# Side-chain changes in a minibinder against a bacterial PIN domain protein

The surface covered by the binder is a largely helical face of a bacterial PIN domain-containing protein, where nonpolar side chains lie among polar and charged ones. The binder is a 69-residue miniprotein. All structures and outcomes here are computed predictions, and none has been tested experimentally.

Target sequence: MTKIYLDTCCLNRPFDDQTQERVRLESEAVLAVLSRIERSEWSWAGSDVLTDEIEQTLDTQKLSRAKLLSGFIQENVEIGAREERRAKELQAAGFQLFDALHIACAESAKADVFLSTDDRLLKLAKRLSKRLRIRVENRLVWVEEMI

Starting binder sequence: MKSEELKDLLEFARALVDYFKNNGSKNSPSRKKFLYKLLEYLEKFEEEFGEDDEELEELMEFIRELAEE

Backbone model:
Amino acid sequence: MTKIYLDTCCLNRPFDDQTQERVRLESEAVLAVLSRIERSEWSWAGSDVLTDEIEQTLDTQKLSRAKLLSGFIQENVEIGAREERRAKELQAAGFQLFDALHIACAESAKADVFLSTDDRLLKLAKRLSKRLRIRVENRLVWVEEMI
Amino acid sequence: MKSEELKDLLEFARALVDYFKNNGSKNSPSRKKFLYKLLEYLEKFEEEFGEDDEELEELMEFIRELAEE
């Protein structure tokens, strides 16, 4: 069973791209992931980093949705000395702080893939793939390959 | 009068329910687990905001029925 870790940006979908059903656009992105988890094809790992970023969300509608979705996370990585040390290594390689923390937690969970929609992160992770212990992939590309 | 937060939550929760109704595996333990987690969140939301909203209560009952199929 594939274990995934989702970046916070995957939970926060813009509403502005579709005039008819803004809720449905975010739902389609999340529903593809939840469908795989419901069918026991994927498991979902999260972390204290993800929880903290969700709780700091200023937009109350995005906060409520992210909290609801995070309730479906099946395991949680607590940040400890190992994760902090690893995040510092990743920062030294060029990752931003929260990206480095997310990757470190995903590695500690032994996730098969870290999924993101952040193009800057995805480009850096591809360039530095030999320094990572997990795959970092675009969420849409991953879903298309695994369906 | 419903708050905008409640309206948005109801729209989002209905989209999730519709998806599981039409695309989920009926009677799977994973589907039941997800539906009960959704119900738990909505119950906590209702308690925290103290609103006695008929639409929210109807949705929670529908989720409960769907989870038992």

Each candidate is made from the working design, the best so far, and is compared with it. Mutations are always in the binder. The starting design has no reliably predicted position on the target, so its contacts cannot be assigned.

## The two helices and their connecting loop

The first candidate combines Y19->N in helix 1, G24->R in the loop and L38->W in helix 2. Against the starting design, these mutations are predicted to leave a poorer binder. This variant also lacks a reliable placement, so contacts offer no explanation, and it is set aside.

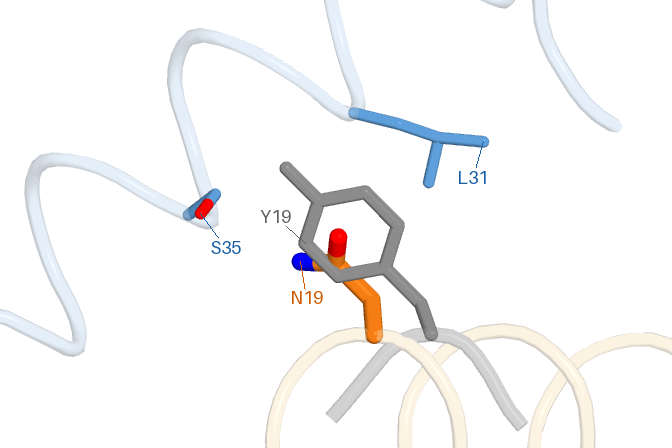
Y19->N near target L31 and S35, with the old side chain in gray, the new one in orange and target residues in blue. Each close-up shows one of several predicted models, with close polar atoms joined by dashes; some don't hold up in repeat predictions, and the text doesn't count them.

D8->V and L9->P alter neighboring positions in helix 1. In predicted binding, the variant is essentially unchanged. Proline usually disrupts a helix, but with neither design securely placed, the tie says little about what these positions tolerate. The starting design is retained.

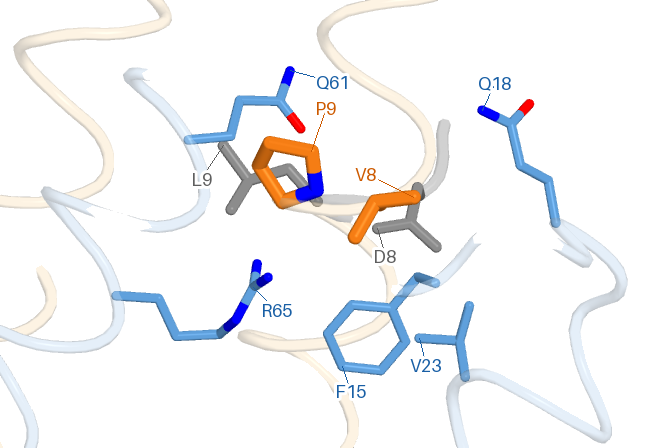
D8->V and L9->P, with the old binder laid onto the new pose, near target F15, Q61 and R65.

F12->Y adds a hydroxyl to an aromatic ring in helix 1, while Y41->F removes one in helix 2. Evaluated for their predicted effect on binding, the pair is judged favorable. The binder now takes a defined position, with Y12 against target F15, R65 and L69, and F41 against target K67 and L68. Both rings can pack on leucine and on the carbon stems of basic residues, although their separate contributions are unknown. This becomes the working design.

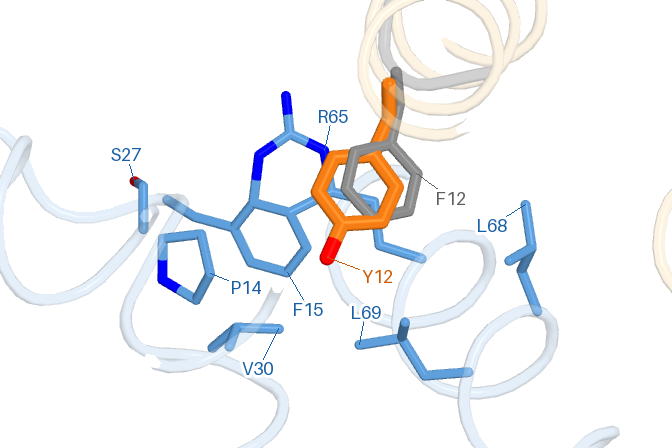
F12->Y among target F15, R65, L68 and L69.

## Helix 1 and the edges of the site

D8->M replaces an aspartate that packs on target Q61 and R65 and forms a salt bridge with the latter. With it, Y19->S removes a ring lying on target L31 and S35. The variant may well bind less tightly than the working design, according to the prediction. Its placement becomes uncertain, and it is dropped. Loss of the charge pair, the ring or both could be responsible.

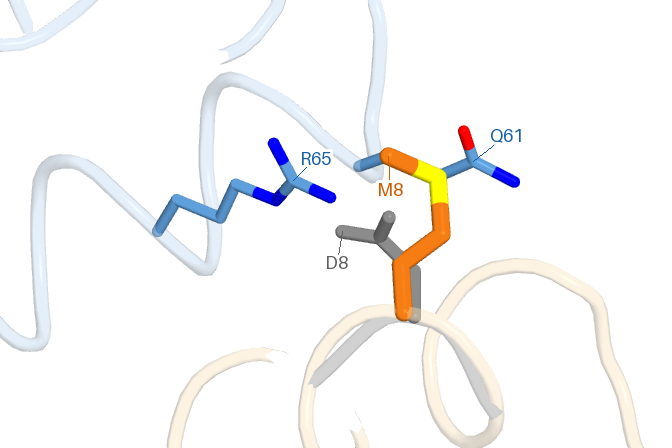
D8->M near target Q61 and R65, with the variant laid onto the earlier design's pose.

L16->I rearranges a side chain that only grazes target L31, L34 and L68. The modelled effect on the target is a probable improvement. I16 packs properly against target L31 and L34. Leucine and isoleucine have the same size and similar hydrophobicity, so the gain likely reflects shape, with the branch nearer the backbone fitting these leucines more closely. I16 is carried forward.

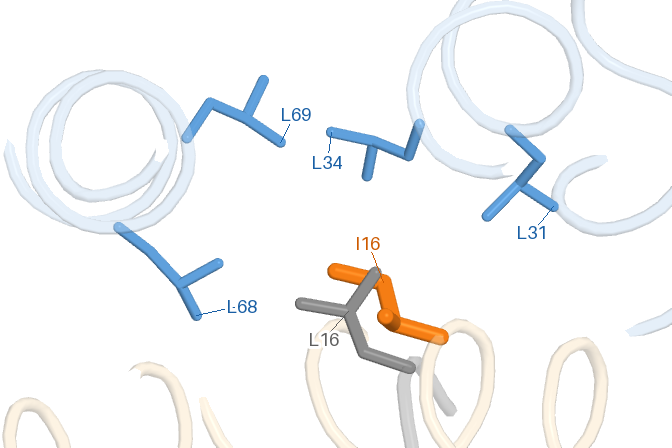
L16->I beside target L31, L34, L68 and L69.

N23->Q lengthens a residue that brushes target R39, and S30->W replaces a serine hydrogen-bonded to the backbone of target E38. Against the working design, the pair is predicted to leave a much poorer binder. No dependable pose remains. Tryptophan may be too large for a position so near the target backbone, but the glutamine cannot be cleared of blame. Neither is kept.

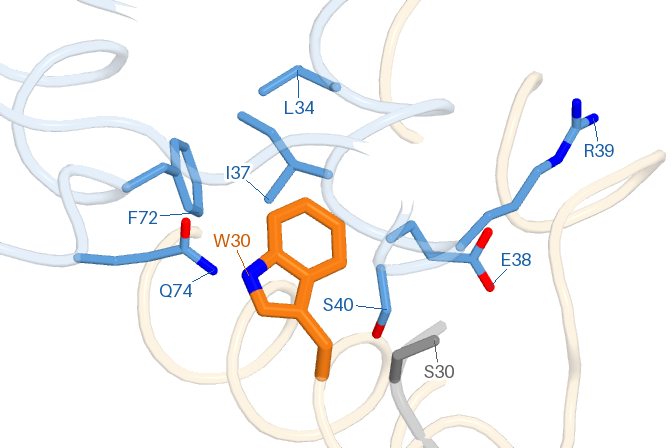
S30->W near target I37, E38, R39 and S40.

E5->A removes a glutamate that packs on target T60 and S64 and hydrogen-bonds to S64. It is paired with G24->N, at a loop position without steady target contact. Predicted binding is impaired, and the binder loses its defined placement. Alanine cannot make the side-chain hydrogen bond, and asparagine may restrict a loop that relies on glycine's flexibility. Either could contribute, and both are discarded.

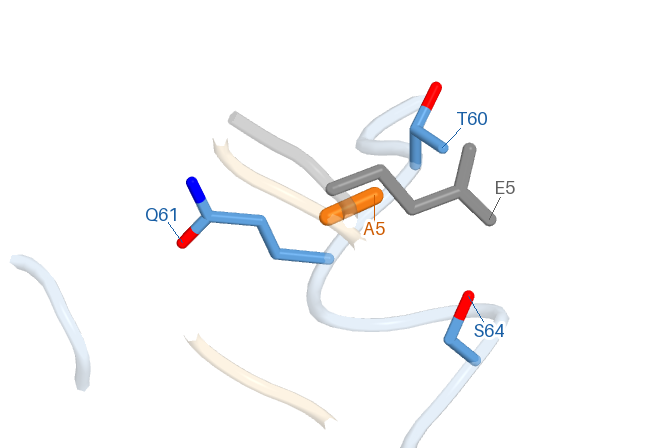
E5->A opposite target T60, Q61 and S64.

## The nonpolar patch and its rim

F34->M changes a helix 2 residue that rests on target L34, E38 and F72. The predicted effect on binding is strongly favorable. M34 keeps these partners and also reaches target I37. Nearby, binder S30 trades its bond to the backbone of target E38 for packing on that residue and a hydrogen bond to target S40, while binder E5 loses its packing on target T60 and S64. Flexible methionine probably follows the contour of this patch better than a rigid ring. M34 joins the working design.

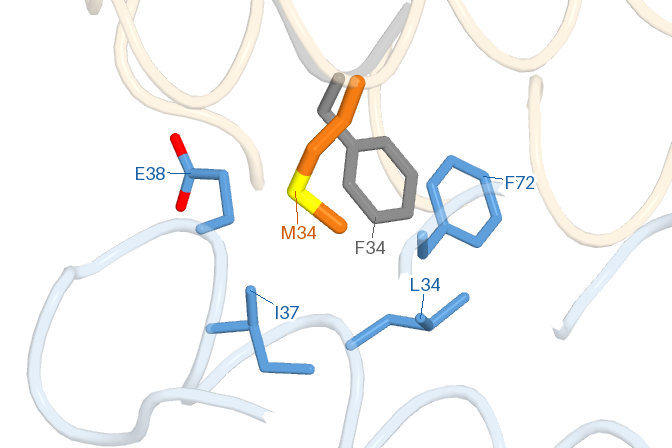
F34->M against target L34, I37, E38 and F72.

E5->K reverses the charge of a residue hydrogen-bonded to target S64. Y19->F removes the hydroxyl from a tyrosine that packs on target L31 and S35 and hydrogen-bonds to S35. The prediction is that this variant may well bind as tightly as the working design. K5 only skims target T60, Q61 and S64, while F19 packs on target L31, L34 and S35. Both hydrogen bonds appear dispensable here, though the added ring packing might offset their loss. The working design stays.

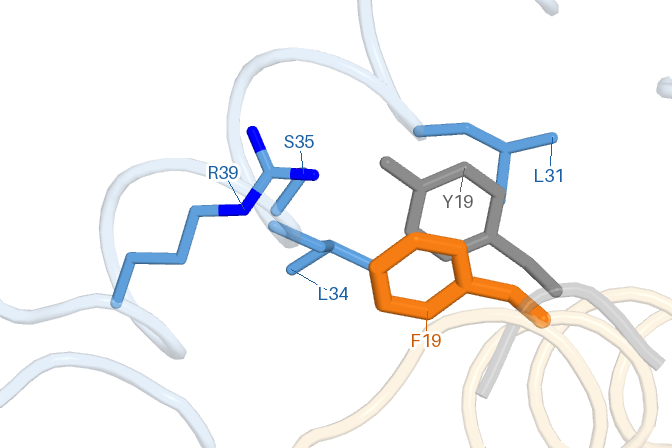
Y19->F beside target L31, L34, S35 and R39.

R31->V shortens and neutralizes a helix 2 residue that packs on target E38. The computed effect is a probable impairment, and a large one. V31 still touches target E38, and binder E5 regains packing on target T60, so the contacts do not explain the decline. Lost attraction to the glutamate and valine's low helix propensity are both possible causes. R31 is retained.

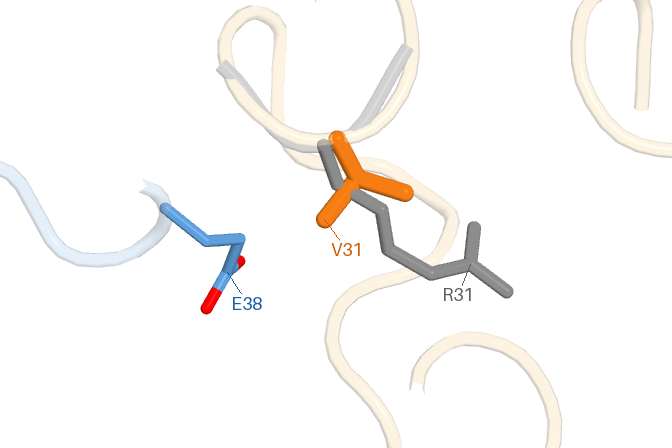
R31->V next to target E38.

A13->N enlarges a helix 1 residue in slight contact with target L68. Against the working design, it is predicted to leave a far poorer binder, which can no longer be placed with confidence. A larger, polar amide is probably hard to accommodate beside the leucine, and asparagine also favors a helix less than alanine does. A13 stays.

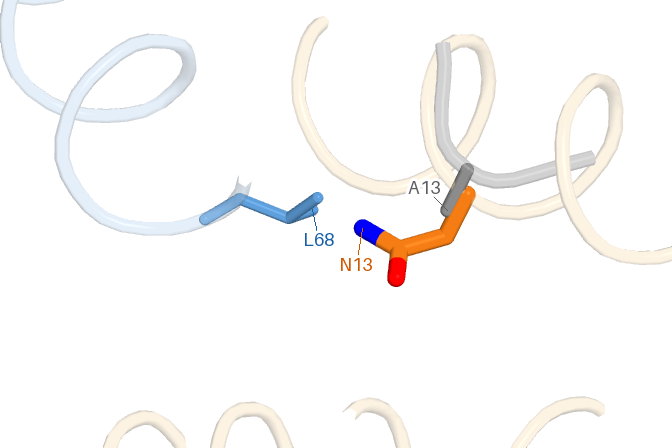
A13->N facing target L68.

Y12->F, M34->F and F41->Q are made together. Beforehand, Y12 packs on target R65 and L69, M34 on target L34, I37, E38 and F72, and F41 on target K67 and L68. In modelled binding, the variant is impaired. F12 adds target F15 and L68 to its partners, F34 loses target I37, and Q41 lies on target L68 and G71. Binder F20 gains packing on target L34 and S35, Y19 loses its hydrogen bond, and S30 returns to the backbone of target E38. The decline agrees with the earlier preference for methionine at 34, but the other mutations may contribute. None is adopted.

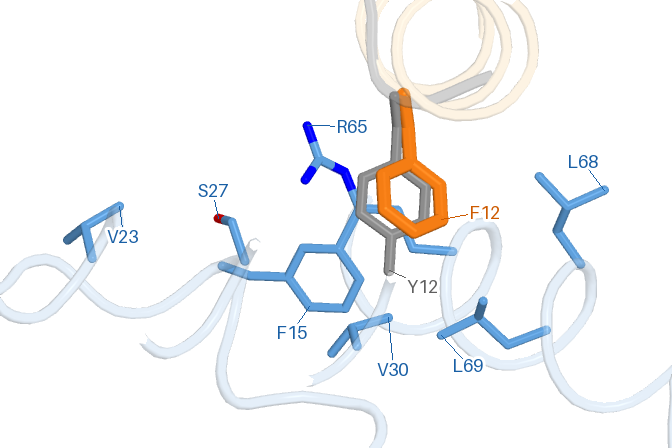
Y12->F among target F15, R65, L68 and L69.

F20->H replaces a helix 1 ring that packs on target E38. Its predicted effect on binding is strongly unfavorable, and no reliable pose is found. Although histidine might seem a natural partner for glutamate, the result suggests that this position needs a nonpolar ring, whether for the interface or for the binder's own fold. F20 is kept.

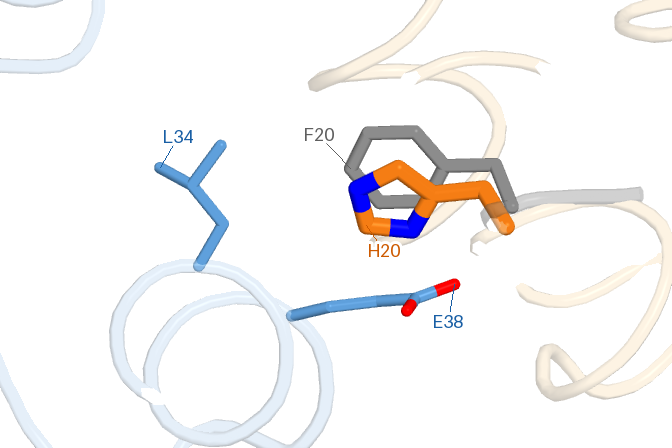
F20->H near target L34 and E38.

E5->S shortens the residue bonded to target S64, and M34->W replaces the methionine lying on target L34, I37, E38 and F72. By prediction, the variant may well bind far less tightly than the working design. Its position on the target is unresolved. A bulky indole plausibly crowds a patch where methionine already outperforms phenylalanine, although the serine's share is unknown. The candidate is rejected.

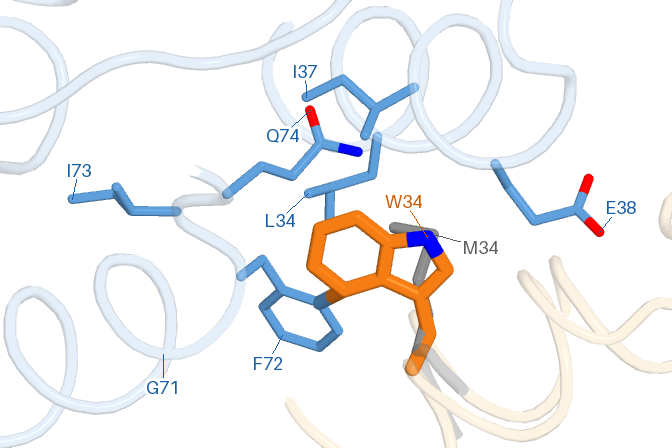
M34->W near target L34, I37, E38 and F72.

## The target helix bearing S64 and F72, and the periphery

L9->I and L38->I alter residues that pack on target S64 and L68, respectively, and F49->Y alters a helix 2 residue with no steady target contact. Together they give a probable improvement in computed binding. I9 packs on target S64 and R65, I38 shifts to target F72, and Y49 remains out of contact. Binder S28 gains a hydrogen bond to target E38, K37 packs on target G71, and F41 reaches target S64. This suggests a small reseating of the binder that cannot be credited to one mutation. All three are carried forward.

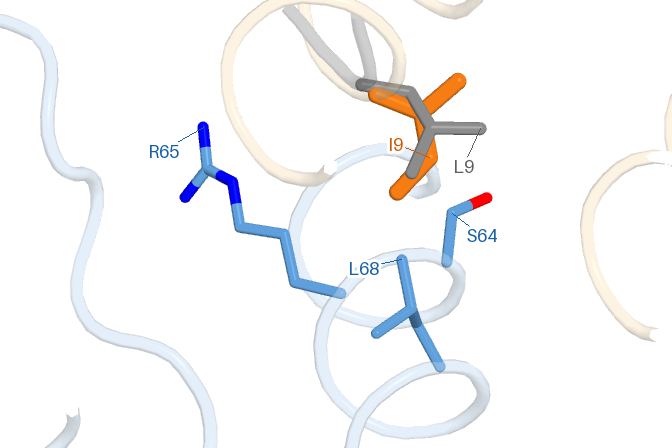
L9->I beside target S64, R65 and L68.

A15->E changes a residue that grazes target F15 and L31, N23->H one now lacking steady contact, and S28->K the loop serine bonded to target E38. Against the working design, the set is predicted to leave binding about unchanged. E15 skims target S27 and L31, neither H23 nor K28 holds a contact, and binder S30 loses its bond to target S40. These peripheral hydrogen bonds seem to contribute little. The mutations are not retained.

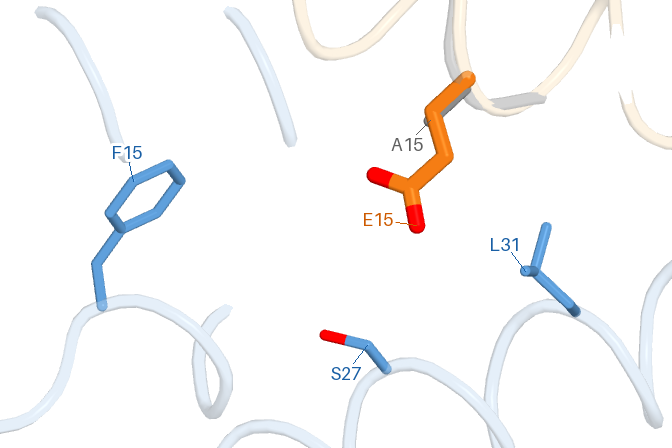
A15->E near target F15, S27 and L31.

D53->N neutralizes a loop residue that has no steady contact with the target. Predicted binding is essentially unchanged. N53 also stays clear, which probably explains why the charge matters little. The working design keeps D53.

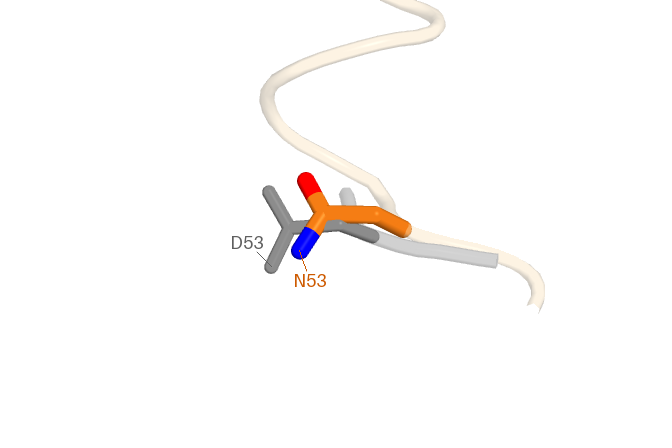
D53->N, with no target residue close enough to be drawn.

D8->S replaces an aspartate that packs on target Q61 and pairs with target R65, but also sits near the like-charged target D16. The predicted effect on binding is neutral. S8 packs on target Q61 and hydrogen-bonds to it. The new bond and relief of repulsion may balance the lost salt bridge, which is therefore not essential in this design. D8 is retained.

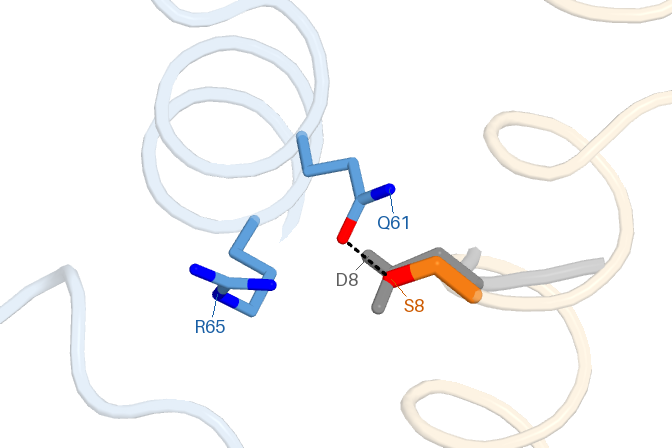
D8->S beside target Q61 and R65.

## What the target asks of a binder

The best design carries L9->I, F12->Y, L16->I, F34->M, L38->I, Y41->F and F49->Y. It has a confidently modelled interface and is predicted to bind far better than the starting design.

Final binder sequence: MKSEELKDILEYARAIVDYFKNNGSKNSPSRKKMLYKILEFLEKFEEEYGEDDEELEELMEFIRELAEE

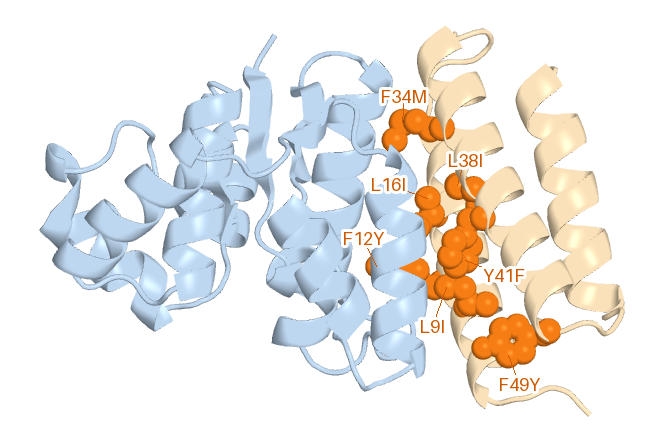
The whole final complex, with the target in pale blue, the binder in pale orange and side chains that differ from the start as orange spheres.

The predictions favor closely fitted nonpolar side chains over the target's leucines and phenylalanines. The clearest preferences, each shown by a single mutation, are flexible methionine at binder position 34, over target L34, I37 and F72, and isoleucine at 16, which ends up on target F15 and L34. Single mutations also support keeping a small alanine at 13, phenylalanine at 20 and arginine at 31, the last two lying against target E38.

Further packing comes from binder Y12 on target F15, R65, L68 and L69, Y19 on target L31 and S35, and F41 on target S64, K67 and L68, with I9 and I38 alongside. These positions were changed only in combinations, so the case for each is weaker.

The polar rim is more forgiving in the models. Serine can replace aspartate at binder position 8, and the hydrogen bonds from positions 5, 19, 28 and 30 are lost in some candidates without net cost. The predictions argue against asparagine at 13, histidine at 20, valine at 31 and phenylalanine at 34 and, less directly, against tryptophan at 30 or 34 and small polar residues at 19.